Student: The surface to be covered is a patch of strands and neighbouring loops on a cupin from Gammaproteobacteria, and the binder is a nanobody, numbered sequentially along its chain.

Target sequence, possibly one domain of the protein: MSKITVPSVTSDGNNPSYFSEKVIELEGTPERMLSAQQQAENFRLRTSEPGYFSDWHTAGDPTLLVVLSGVVEIELRDSSKKVFSKGHMFVAEDYMDEETVTDEQHGHRARVLGFEPLHVLHLKLSVRT

Starting nanobody: QVQLQESGGGSVQPGGSLTLSCAASGYDFEDTLMGWFRQAPGKENEGVAAILGKDGYPTYADSVKGRFTISRDNAKDTVYLRMNSLKPEDTAIYYCASIPFRRSGEPNPTYWGQGTQVTVSS

Backbone model:
């Protein structure tokens, strides 16, 4: 049995955003290992210039992000950080409960590193109800 | 105000090494993307290497990867570019650059040093 581990930014709605992992199991033969099919809503392509900064926010709807080129840093409220570059992917799925006052404990912020523009595929996995 | 001062340029033979320095002042050094651009005669300005803040992740142009190393010393507010295995194609004026992080819709100025010449020739 094979697996792929995908980093994630998640939360439980009341508590701060944190880094975690999604484990995707693969099945099949060594020549052709596949995950179970995954549903998705839609996708977007995004380009961001060097120096771009997206201040504290949550993902809202769960989204798979695949870095096609460039480098992005994701930072959490506890100052922990992860860097994603070409060929990396992560899921952003943190959210804030409607009753929670914003921002001191929730969300992540993103910064484009380096002098290469960031190109990312945004694959919306679901719509949060 | 923001000031960037390069030093360490010069002439070397192919295969040689140089280290450039960029001393920064006039702003919060830890919150900026710092790095190097270069411009060869008759060519466009090219990003060479960049590093974010205190313990930042370095990035490199493909043409210098494995040969150049960017680093910074936050106690001295200084960014370094160690250039090994230099080639004639690396001949250029090297500029230190600083890009403060900006939110969408804000002005996005890049601050530049005056440049230092690097010449690689037999």
């Amino acid at each position: 049995m094979s697996k792929i581990t995908v980093p994630s930014v998640t939360s439980d709605g009341n508590n701060p955003s944190y880094f975690s992992e999604k484990v995707i199991e693969l099945e099949g033969t060594p020549e052709r290992m596949l995950s179970a099919q995954q549903q998705a809503e839609n996708f977007r392509l995004r380009t961001s210039e060097p120096g771009y900064f997206s201040d504290w926010h949550t993902a809202g709807d769960p989204t798979l992000l695949v870095v096609l080129s460039g480098v992005v840093e994701i930072e959490l409220r506890d100052s922990s950080k992860k860097v994603f570059s070409k060929g990396h992917m992560f899921v952003a799925e943190d959210y804030m409960d409607e009753e929670t006052v914003t921002d001191e404990q929730h969300g992540h912020r993103a910064r484009v590193l380096g002098f290469e523009p960031l190109h990312v595929l945004h694959l919306k996995l679901s719509v949060r109800t | 105000q923001v000031q960037l001062q390069e030093s360490g340029g010069g002439s070397v033979q192919p295969g040689g090494s140089l280290t450039l320095s960029c001393a920064a002042s006039g702003y919060d050094f830890e919150d900026t993307l710092m790095g190097w651009f270069r411009q060869a005669p008759g060519k466009e300005n090219e990003g060479v290497a960049a590093i974010l803040g205190k313990d930042g992740y370095p990035t490199y142009a493909d043409s210098v990867k494995g040969r150049f190393t960017i680093s910074r010393d936050n106690a001295k507010d200084t960014v370094y570019l160690r250039m090994n295995s230099l080639k004639p194609e690396d001949t250029a004026i090297y500029y230190c650059a600083s890009i403060p992080f900006r939110r969408s819709g804000e002005p996005n100025p890049t601050y530049w040093g005056q440049g230092t010449q690097v010449t690689v020739s037999s």

Tutor: Every structure and binding effect we discuss is computed, not measured. Each round mutates the best design so far, called the reference. The starting nanobody has no reliable predicted placement on the target.

Student: With L33→W in CDR1 and S104→N in CDR3, does the nanobody gain or lose affinity?

Tutor: It loses affinity, by prediction. Neither version docks convincingly, so contacts cannot explain why.

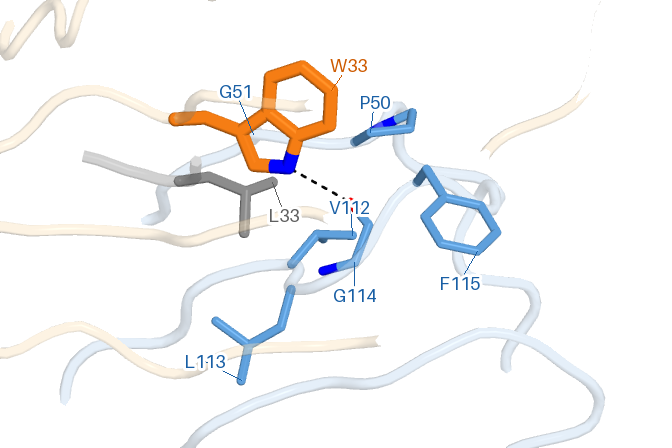
L33→W near target P50, G51 and L113, with the old side chain gray, the new one orange and target residues blue. In every panel, a dashed line is a polar contact in that particular model; the text goes by what most predictions agree on, which may be fewer bonds.

Student: How do you rate L33→I?

Tutor: Beneficial, most likely, and it becomes the reference. A definite pose emerges, with I33 against target L113 and F115. Isoleucine is as greasy as leucine but branches closer to the backbone, which may suit this hydrophobic spot.

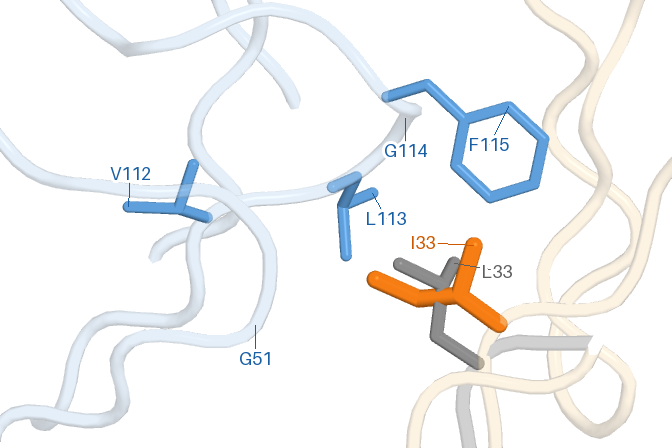
L33→I beside target L113 and F115.

Student: What is your verdict on K54→N and Y57→E in CDR2, with P100→A in CDR3?

Tutor: A large predicted hindrance, and the pose becomes uncertain. In the reference, binder K54 has no lasting contact, P100 grazes target G51, and Y57 rests on target V71 and V83. A charge facing those valines is a plausible cause, though it isn't tested alone.

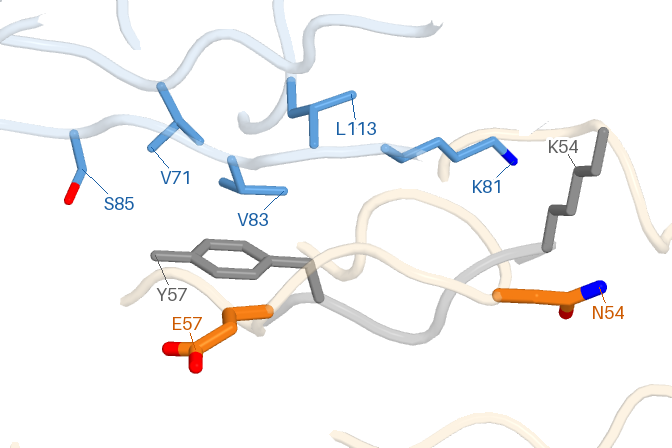
Y57→E and K54→N overlaid on the reference pose, near target V71 and V83.

Student: Does N108→R in CDR3 reduce affinity?

Tutor: No, it is predicted to raise it, and R108 is kept. Neither side chain steadily touches the target, so the contacts leave this gain unexplained.

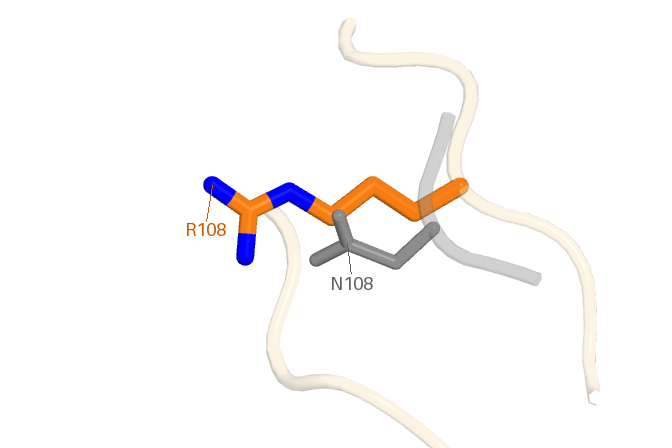
N108→R, with no target residue close enough to draw.

Student: Do D28→T in CDR1, D55→S in CDR2 and R102→Y in CDR3 improve binding?

Tutor: Yes, in the model, and all three carry forward. Binder position 28 makes no steady contact either way. Serine at binder 55 gives up salt bridges to target K81 and R111, but removes a negative charge beside target E73. Binder Y102 loses arginine's hydrogen bond to the target P50 backbone, keeps the backbone-to-backbone bonds with G51 and F53, and lays its ring against G51 and Y52. Less repulsion and more packing could both contribute.

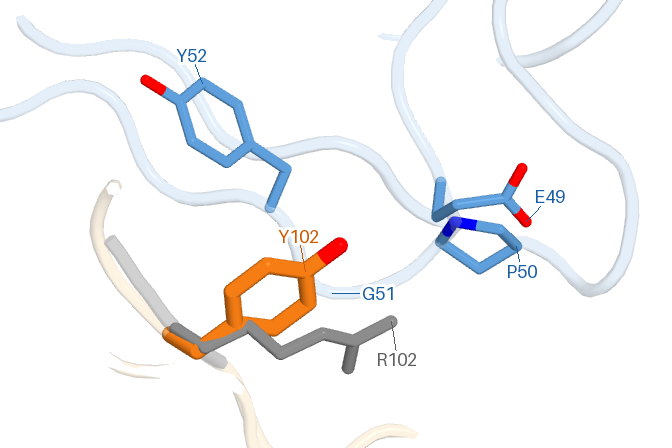
R102→Y beside target P50, G51 and Y52.

Student: Does Y102→L weaken the interaction?

Tutor: Yes, the predicted interaction weakens sharply, leaving no trustworthy pose. Branched leucine probably cannot imitate a flat ring lying on target G51 and Y52.

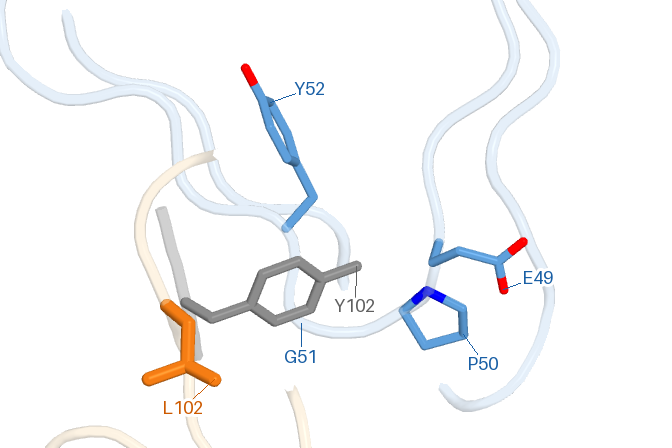
Y102→L near target G51 and Y52.

Student: Is affinity gained or lost with Y102→M?

Tutor: Much of the predicted affinity is lost, along with a clear placement. Methionine is flexible enough to adapt, so hydrophobicity alone seems insufficient here.

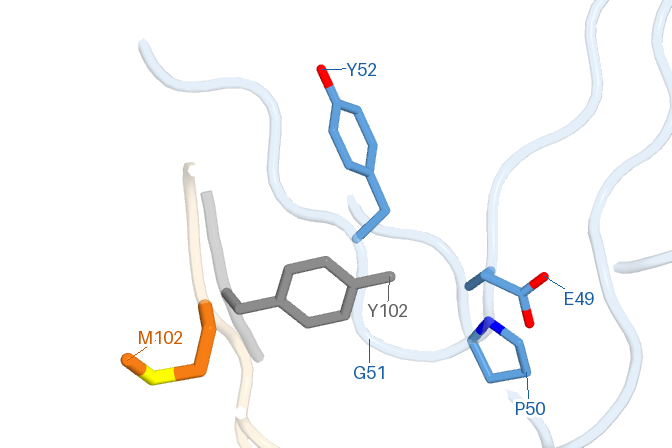
Y102→M near target P50, G51 and Y52.

Student: How would you rate Y102→W?

Tutor: Very harmful, most likely, with no settled pose. Tryptophan is aromatic but bulkier and lacks the hydroxyl, suggesting that this site needs more than just any ring.

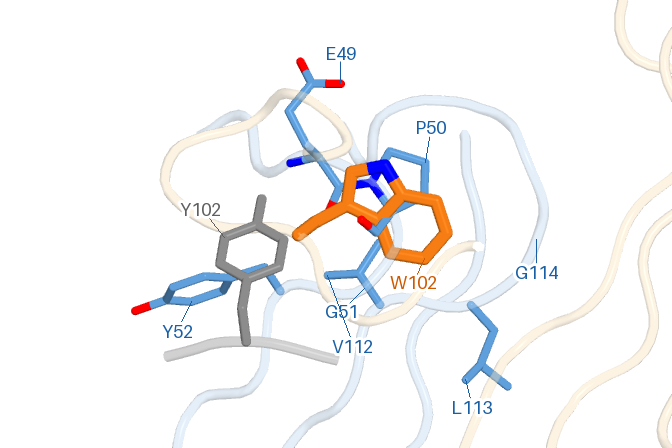
Y102→W overlaid on the reference pose, near target G51, Y52 and L113.

Student: Are Y102→R, E106→S and P109→Y, all in CDR3, a help or a hindrance?

Tutor: A major hindrance, as computed. Binder R102 retains the backbone bonds to target G51 and F53 but lacks the ring's packing, and position 106 stays out of contact. Binder Y109 newly hydrogen-bonds to the target G114 backbone and touches F115, while binder T59 reaches target V71. These additions may not make up for the missing tyrosine.

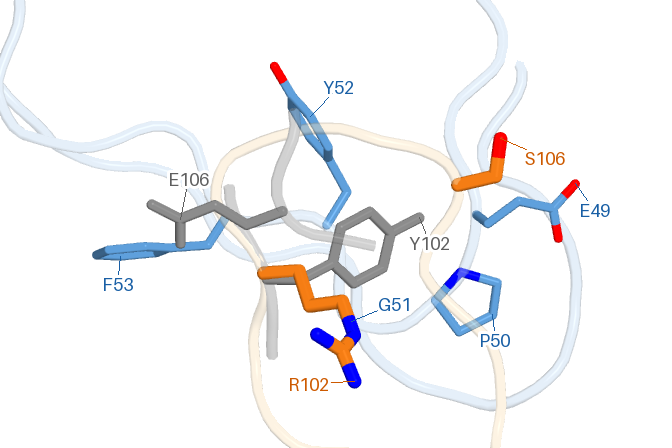
Y102→R and E106→S, with target G51, Y52 and F53.

Student: Do A50→R in CDR2 and F101→S in CDR3 lower affinity?

Tutor: Yes, steeply in the prediction, and the docking turns unreliable. In the reference, binder A50 sits against target G114 and F115, and F101 against target G51, R111 and L113. Arginine may crowd the first site, while serine probably leaves the second underfilled.

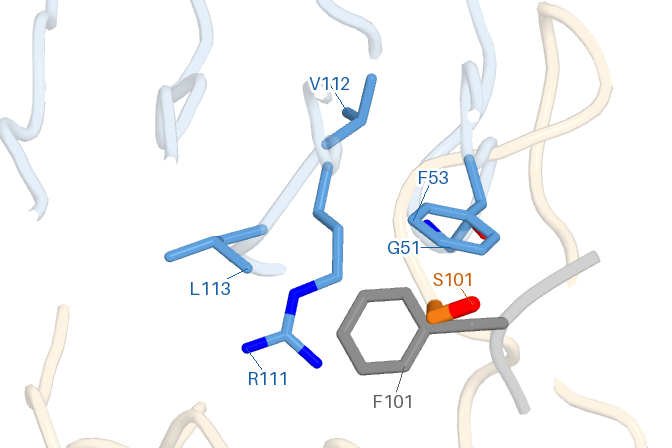
F101→S overlaid on the reference pose, near target G51, R111 and L113.

Student: Is binding improved by A50→F, I99→T and Y102→W?

Tutor: No, modelled binding is far worse, without a dependable pose. The mutations add bulk beside target G114 and make CDR3's I99, which touches target P50, more polar. But W102 already does great harm alone, so the other two cannot be judged.

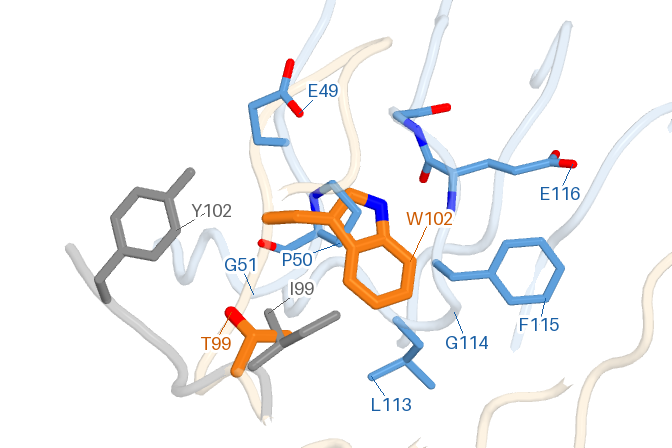
Y102→W and I99→T overlaid on the reference pose, near target P50, G51 and F115.

Student: Do A50→S and Y102→H weaken the interaction?

Tutor: Yes, the computed interaction weakens, though a pose survives. Binder S50 still touches target F115 but loses G114. Binder H102 preserves tyrosine's backbone bonds and packing, contacts target E49, and adds hydrogen bonds to E49 and the G51 backbone. A small polar ring may be a partial substitute, but extra bonds don't guarantee a better design, and either mutation could be responsible.

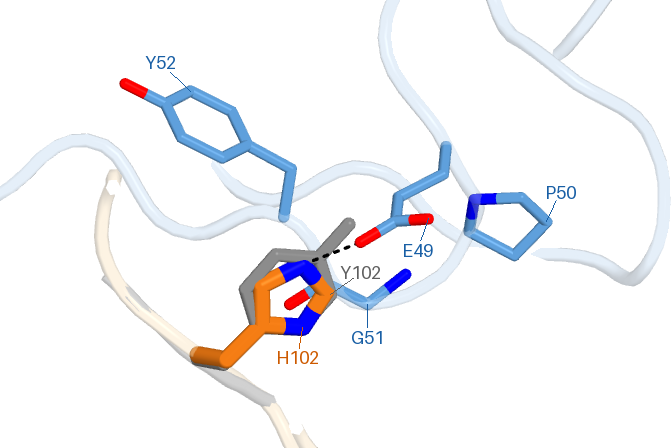
Y102→H beside target E49, G51 and Y52.

Student: Does the variant with S55→G, P100→L and Y102→Q gain or lose affinity?

Tutor: It is expected to lose a great deal, and its placement is unclear. Binder S55 has no steady contact to give up, and P100 only brushes target G51, though proline may stiffen the loop. Losing the ring at 102 fits earlier rounds, without being isolated here.

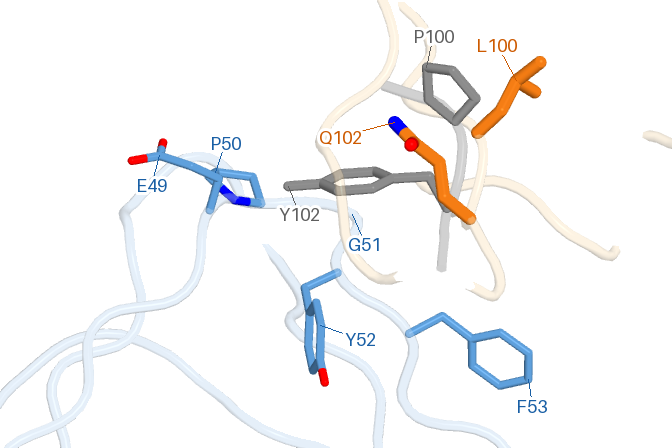
Y102→Q and P100→L near target P50, G51 and Y52.

Student: What rating do A50→G and F101→Y get?

Tutor: Strongly harmful, most likely; no convincing pose remains. Glycine removes the methyl that meets target G114 and F115, and tyrosine adds a hydroxyl to the ring packed by target R111 and L113. Either could spoil a close fit.

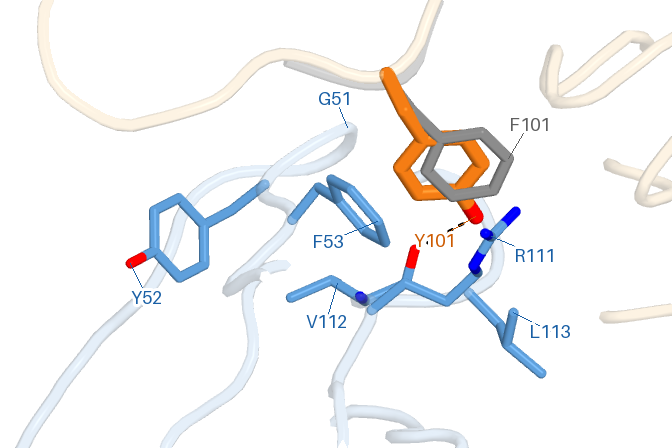
F101→Y near target G51, R111 and L113.

Student: And your verdict on I33→F?

Tutor: A severe predicted hindrance, with the pose in doubt. The reference's I33 packs against target L113, where a ring may be too large. Since leucine also fares worse, shape seems to matter as well as size.

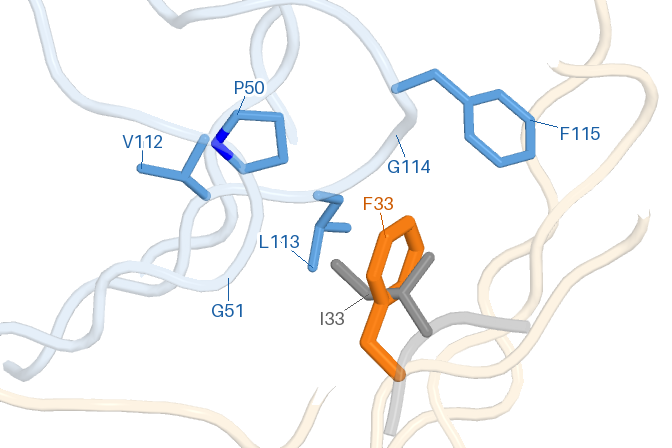
I33→F near target P50, L113 and F115.

Student: Do I33→V and A50→G reduce affinity?

Tutor: Yes, the modelled drop is large, and the nanobody finds no clear position. Each mutation trims one carbon from a side chain touching the target's L113 to F115 loop, perhaps leaving gaps. Glycine's presence prevents a separate judgment on valine.

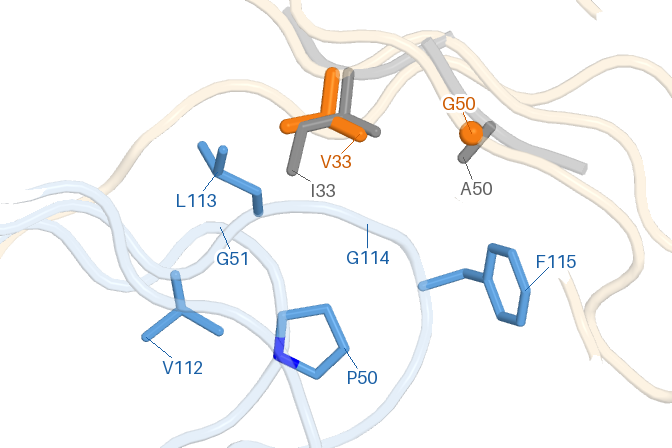
I33→V and A50→G near target L113, G114 and F115.

Student: Do K54→G and P109→K improve binding?

Tutor: Yes, by prediction, and this becomes the reference. Neither position has steady target contact before or after, but binder R108 now hydrogen-bonds to the target P50 backbone. The effect may be indirect, through altered loop shapes.

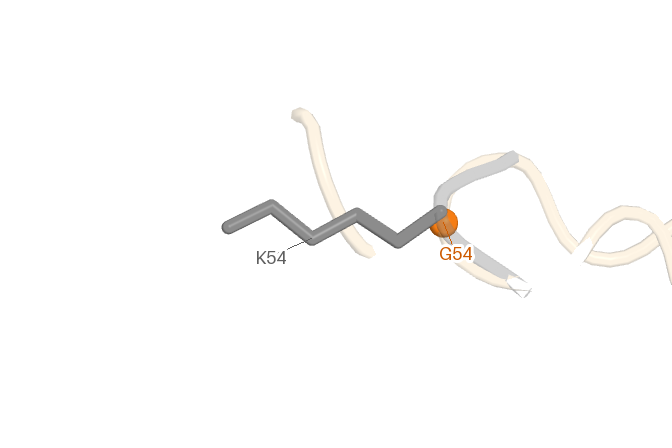
K54→G, with no target residue near enough to draw.

Student: Do L52→P and G53→T in CDR2 weaken the interaction?

Tutor: No, the predicted interaction tightens, and both are kept. Binder P52 touches target L113 just as leucine does, and position 53 remains out of contact. Elsewhere, binder S55 gains a hydrogen bond to target E73, and binder R103 settles against target D55. Proline and threonine restrict the backbone, so a firmer CDR2 may position these contacts.

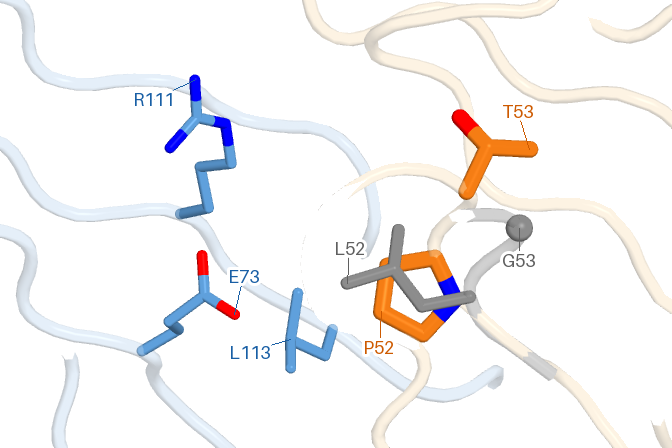
L52→P and G53→T near target E73, R111 and L113.

Student: Which design is best overall?

Tutor: That last one, which has a confidently modelled interface and is predicted to bind far better than the start. It carries D28→T, L33→I, L52→P, G53→T, K54→G, D55→S, R102→Y, N108→R and P109→K.

Final sequence: QVQLQESGGGSVQPGGSLTLSCAASGYTFEDTIMGWFRQAPGKENEGVAAIPTGSGYPTYADSVKGRFTISRDNAKDTVYLRMNSLKPEDTAIYYCASIPFYRSGEPRKTYWGQGTQVTVSS

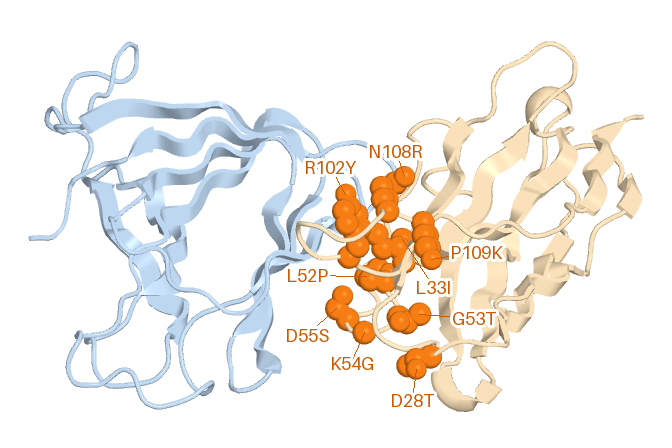
The final complex, with the target pale blue, the binder pale orange and side chains that differ from the start as orange spheres.

Student: So what does this target want from a binder?

Tutor: The predictions favor close hydrophobic packing around target L113, supplied by binder I33, P52, Y57 and F101. Binder Y57 also covers target V71 and V83, while A50, T59 and framework F37 meet target G114 or F115. In CDR3, they favor tyrosine at 102, with its backbone bonded to target G51 and F53 and its ring against G51 and Y52.

Polar partners complete the modelled interface: binder D31 pairs with target R111, binder R103 with target D55, binder S55 with target E73, and binder R108 with the target P50 backbone.

The clearest things to avoid are leucine or phenylalanine at binder 33, and leucine, methionine or tryptophan at 102. The predictions also favor keeping binder A50 small and nonpolar and Y57 and F101 as they are, although that evidence comes only from combined mutations.